Scientist: The binder covers a patch of Bacillus cereus methylthioribulose-1-phosphate dehydratase formed by the N-terminal helix and nearby loops.

The target sequence is: MKQLFRQWYDLSEIKKELTTRNWFPATSGNISIKVSHEPLTFLITASGKDKTKTTPDDFLLVDHLGVPVLETELRPSAETILHTHIYNNTNAGCVLHVHTTDNNVITNLYSDAVTLQNQEIIKALDIWEEGATINIPIIENHAHIPTLGENFRKHIQGDSGAVLIRNHGITVWGRDSFDAKKRLEAYEFLFQFHIKLLSIQGGVSNGANSYS

The starting minibinder, 69 residues long, is: GRQARLFRKLLKAFIGAEENGLPEVDADFVLDAFDEYDELEDVVDRVLEKIEEVSEDGEQLARIRRRVA

Colleague: Its first helix lays Phe7, Leu11, Phe14 and Ile15 across that patch. All structures and binding effects here come from computation, not experiment. Each mutant is compared with the template, the best design so far.

Scientist: What does Gly16Ala do? That first-helix glycine has no steady target contact.

Colleague: It is predicted to improve binding and becomes the template. Alanine makes no steady contact either, so it may help by stabilizing the helix.

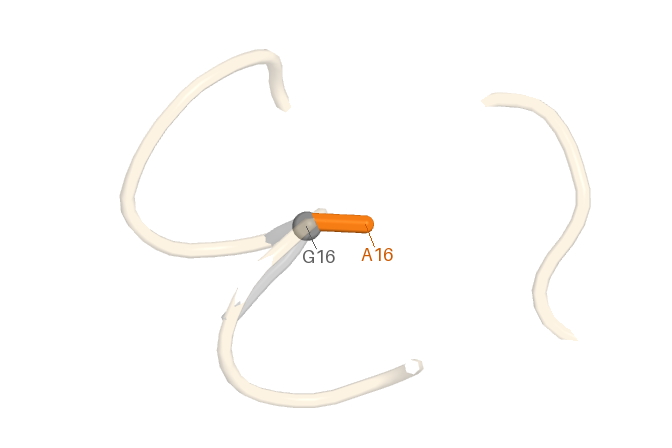
Gly16Ala, old in gray and new in orange, with no target residue (otherwise blue) near enough to draw. Throughout, dashed lines are the polar contacts of just the one model drawn; only those that persist from model to model count as bonds in the text.

Scientist: And Gly1Asn/Phe7Tyr/Ile15Tyr? Gly1's backbone hydrogen-bonds to target Glu71, Phe7 touches target Leu4 and Phe5, and Ile15 meets target Trp8, Thr54, Thr55 and Pro56.

Colleague: Predicted binding is about unchanged, so the template stays. Asn1 still bonds to target Glu71, Tyr7 adds target Met1 and Trp8, and Tyr15 hydrogen-bonds to target Trp8 and Ser12. But the binder shifts and its Phe14 leaves target Phe5, so losses may offset gains.

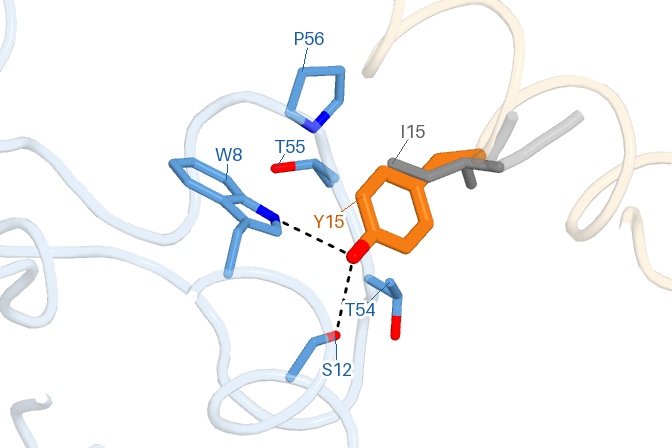
Ile15Tyr with target Trp8, Ser12, Thr54, Thr55 and Pro56.

Scientist: What about Ile15Val/Asp26Ser/Asp45Asn? Of these, only Ile15 steadily touches the target.

Colleague: This is predicted to impair binding greatly, and no reliable pose emerges. Valine may be too short to span target Trp8 and the neighboring loop, though the other edits could contribute.

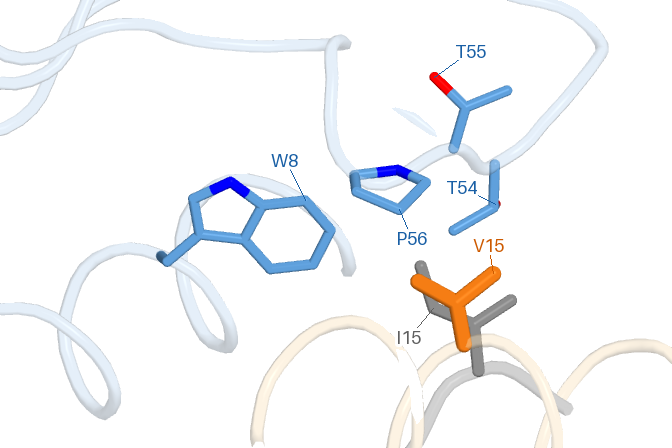
Ile15Val with target Trp8, Thr54, Thr55 and Pro56.

Scientist: Tyr37Phe/Glu39Asp/Ser55Thr changes loop residues, of which only Glu39 makes contact, with target Met1. What happens?

Colleague: Predicted binding hardly changes, and the template stands. Phe37 meets target Met1 and Leu4, while Asp39 grazes target Gln3 and Arg6. The binder moves, apparently trading some contacts for others.

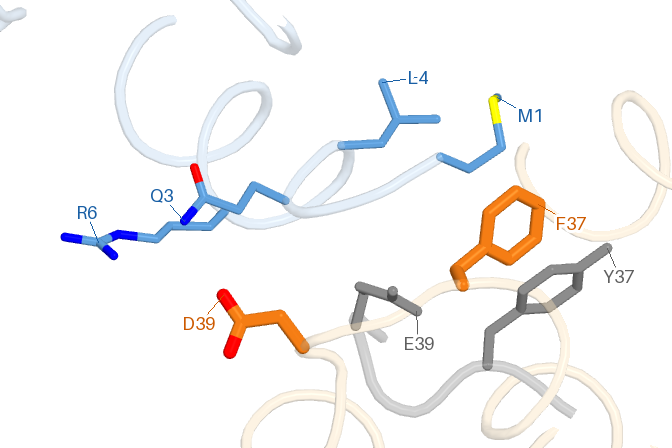
Glu39Asp and Tyr37Phe, with the old binder overlaid on the new pose, beside target Met1, Gln3, Leu4 and Arg6.

Scientist: And Arg8Leu/Val43Tyr? Arg8 touches target Pro56 and forms a salt bridge with target Asp57, while third-helix Val43 touches target Phe5.

Colleague: The pair is predicted to boost binding greatly and is carried forward. Leu8 keeps the proline contact, and Tyr43 has no steady partner. Binder Ala27, Val30 and Leu31 now meet target Tyr9, Phe5 and Lys2, respectively. Engaging the second helix may explain the gain, but neither edit can be credited alone.

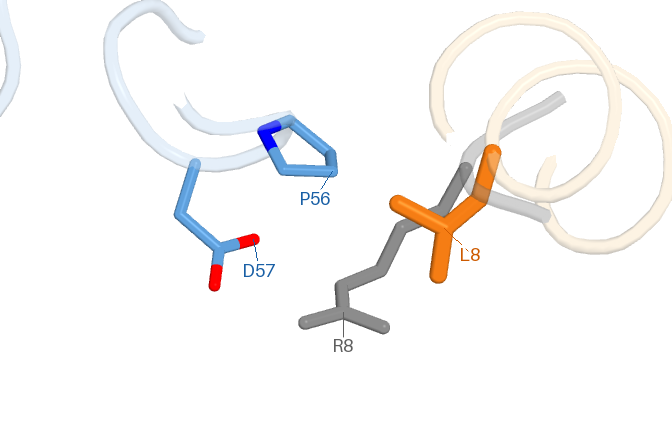
Arg8Leu with target Pro56 and Asp57.

Scientist: How does Gln3Glu/Glu18Ser/Phe34Ile fare? Gln3 touches target Met1, Glu18 pairs with target Lys16 near the like-charged target Glu13, and second-helix Phe34 covers target Met1, Lys2 and Phe5.

Colleague: It is predicted to diminish binding. Glu3 keeps its contact, Ser18 has none, and Ile34 holds only target Lys2. Losing the ring's nonpolar packing is a plausible cause.

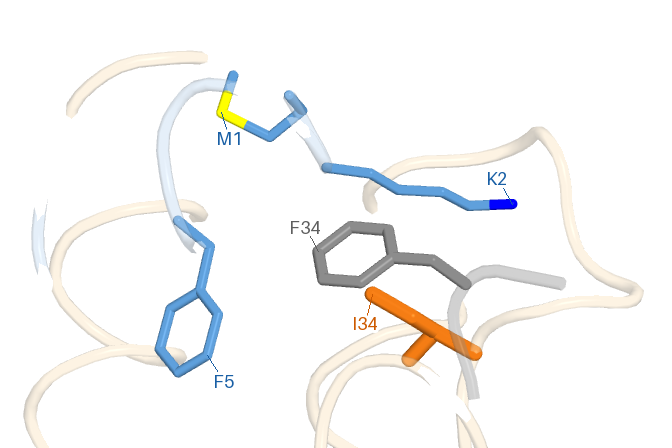
Phe34Ile with target Met1, Lys2 and Phe5.

Scientist: What about Leu8Thr alone, where leucine rests against target Pro56?

Colleague: That is predicted to impair binding severely, leaving no dependable pose. Threonine is smaller and less suited to helices, which may matter in this template.

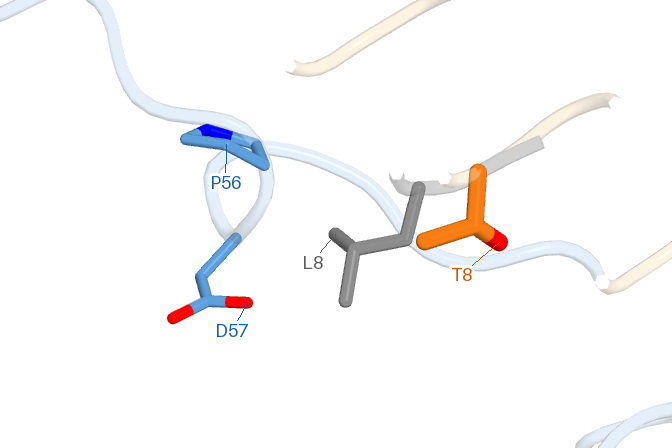
Leu8Thr with target Pro56 and Asp57.

Scientist: And Gln3Phe/Val30Phe/Leu40Tyr? Gln3 and Leu40 touch target Met1, and Val30 touches target Phe5.

Colleague: This mutant is predicted to diminish binding. All three rings keep those partners, and Phe3 adds target Leu4 and Leu70, although binder Lys12 leaves target Pro56. The contacts don't clearly explain the decline.

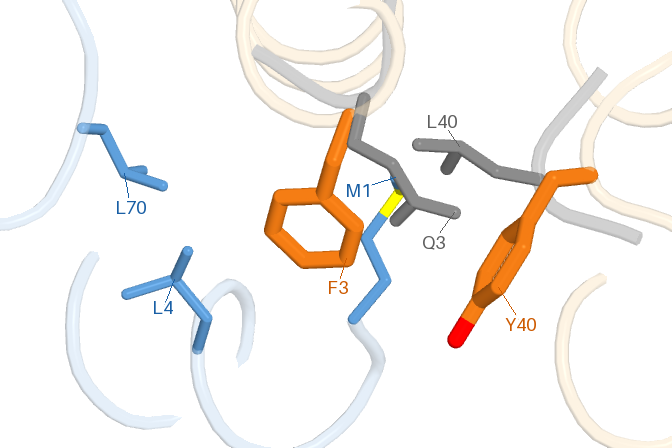
Gln3Phe and Leu40Tyr with target Met1, Leu4 and Leu70.

Scientist: What of Lys12Ile/Ile15Arg/Phe34Leu? Lys12 touches target Pro56, Ile15 spans target Trp8 and the loop, and Phe34 covers the target's N-terminus.

Colleague: The combination is predicted to impair binding greatly, and its placement is uncertain. A charge in Ile15's largely nonpolar site could be costly, but that edit isn't isolated.

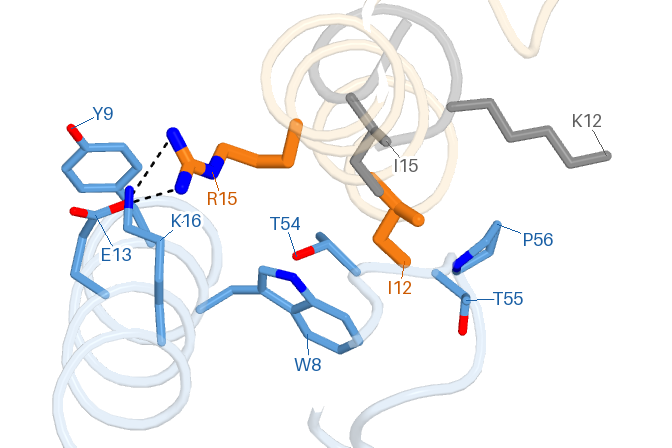
Ile15Arg and Lys12Ile with target Trp8, Tyr9, Glu13, Lys16 and Thr54 through Pro56.

Scientist: And Leu8Thr/Asp45Asn? Leu8 touches target Pro56, while third-helix Asp45 has no steady partner.

Colleague: It is predicted to diminish binding. Thr8 still reaches that proline but binder Lys12 doesn't, perhaps loosening the hold on the loop.

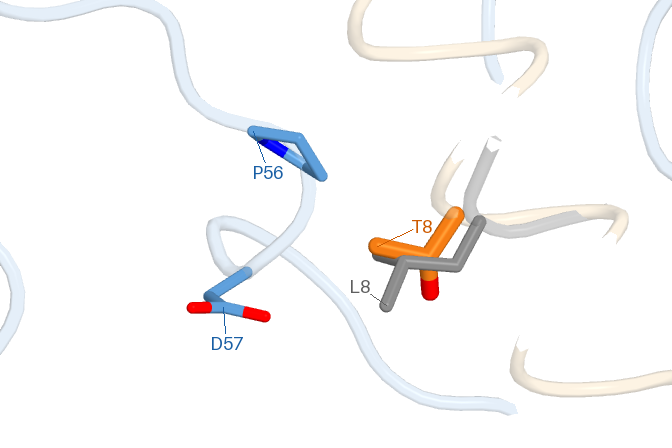
Leu8Thr with target Pro56 and Asp57.

Scientist: How about Phe7Leu/Leu40Trp? Phe7 lies against target Leu4 and Phe5, and Leu40 against target Met1.

Colleague: Predicted binding stays about level, so the template is kept. Leu7 retains only target Leu4, while binder Leu10 and Tyr43 join Trp40 around target Met1, possibly compensating.

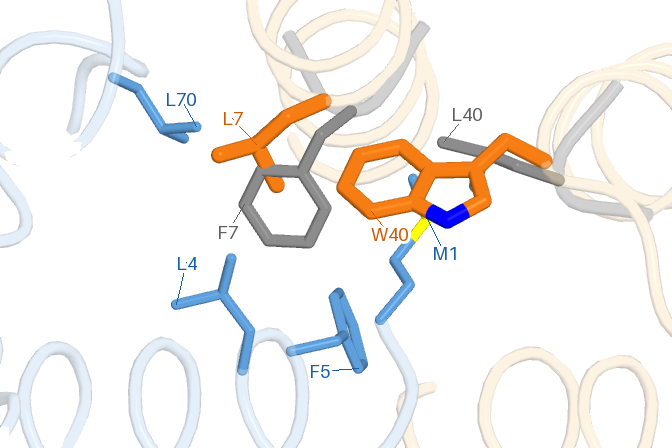
Phe7Leu and Leu40Trp with target Met1, Leu4, Phe5 and Leu70.

Scientist: And Leu10Thr/Glu18Asp? Leu10 grazes target Phe5, and Glu18 pairs with target Lys16.

Colleague: This is predicted to diminish binding sharply, with no trustworthy pose. Both replacements favor helices less, so the binder's first helix may suffer.

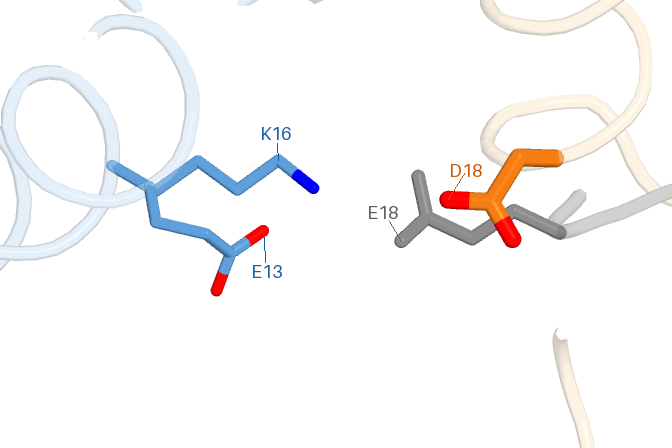
Glu18Asp with target Glu13 and Lys16.

Scientist: What does Leu11Ile/Glu18Trp do? Leu11 sits among target Phe5, Trp8 and Pro56, and Glu18 has that same salt bridge.

Colleague: It is predicted to impair binding greatly, and the pose is unresolved. Isoleucine's branching may fit this central site poorly, or tryptophan may be too bulky.

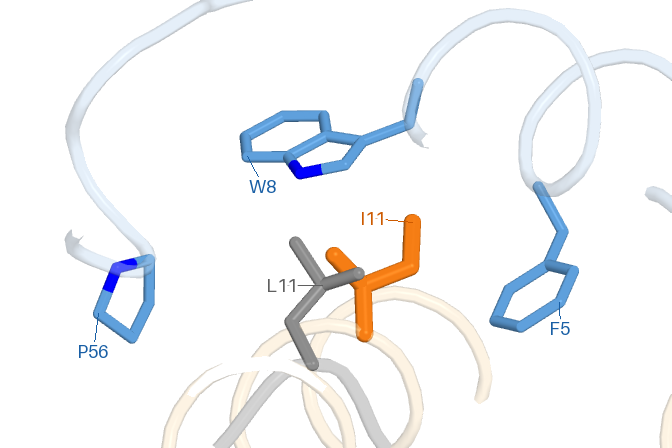
Leu11Ile with target Phe5, Trp8 and Pro56.

Scientist: And Leu8Thr/Glu18Gln/Tyr43Val? Leu8 touches target Pro56, Glu18 lies by target Glu13 and Lys16, and Tyr43 lacks steady contact.

Colleague: This mutant is predicted to improve binding and becomes the template. Thr8 keeps the proline contact, Gln18 and Val43 have no steady partners, and binder Asp35 gains packing against target Lys2. Glutamine may relieve repulsion from target Glu13 while preserving the helix. Since Leu8Thr alone is unfavorable, the gain seems to need one or both companion edits.

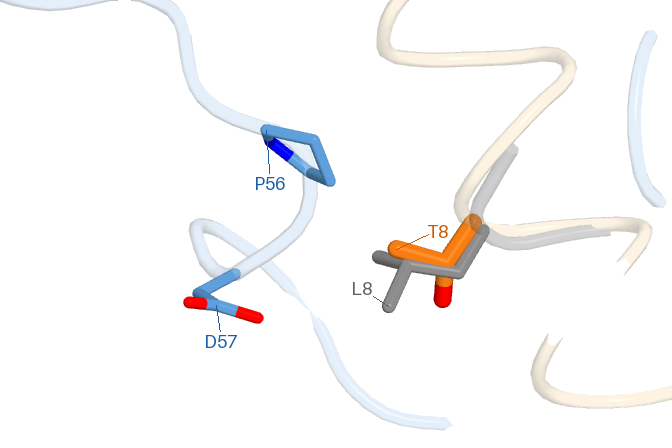
Leu8Thr with target Pro56 and Asp57.

Scientist: Which design is best overall?

Colleague: That one, with the sequence: GRQARLFTKLLKAFIAAQENGLPEVDADFVLDAFDEYDELEDVVDRVLEKIEEVSEDGEQLARIRRRVA

Its net change, Arg8Thr/Gly16Ala/Glu18Gln, is predicted to boost binding greatly over the start, with a confidently modelled interface.

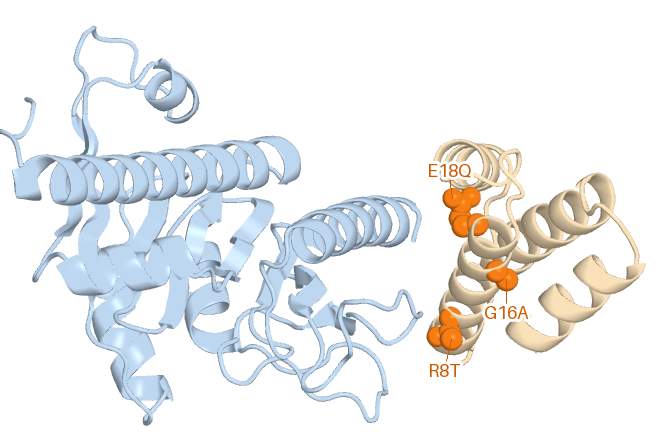
The final complex, target pale blue and binder pale orange, with side chains that differ from the start as orange spheres.

Scientist: So what does this target want?

Colleague: The predictions favor a nonpolar first-helix face, with aromatic Phe7 and Phe14 and aliphatic Leu11 and Ile15 covering target Leu4, Phe5, Trp8, Tyr9 and Pro56. Alongside it, they favor binder Ala27, Val30, Leu31, Phe34 and Leu40 against the target's N-terminal stretch, and acidic Asp35 paired with target Lys2.

On the binder, they prefer alanine to glycine at 16 and accept neutral glutamine at 18. Position 8 needs no salt bridge, though threonine there depends on context. Mutants with extra aromatic rings bring no dependable gain. With the caution that these edits come in combinations, the predictions favor avoiding a shorter or charged residue at 15, a smaller one at 34, and beta-branched ones at 10 and 11.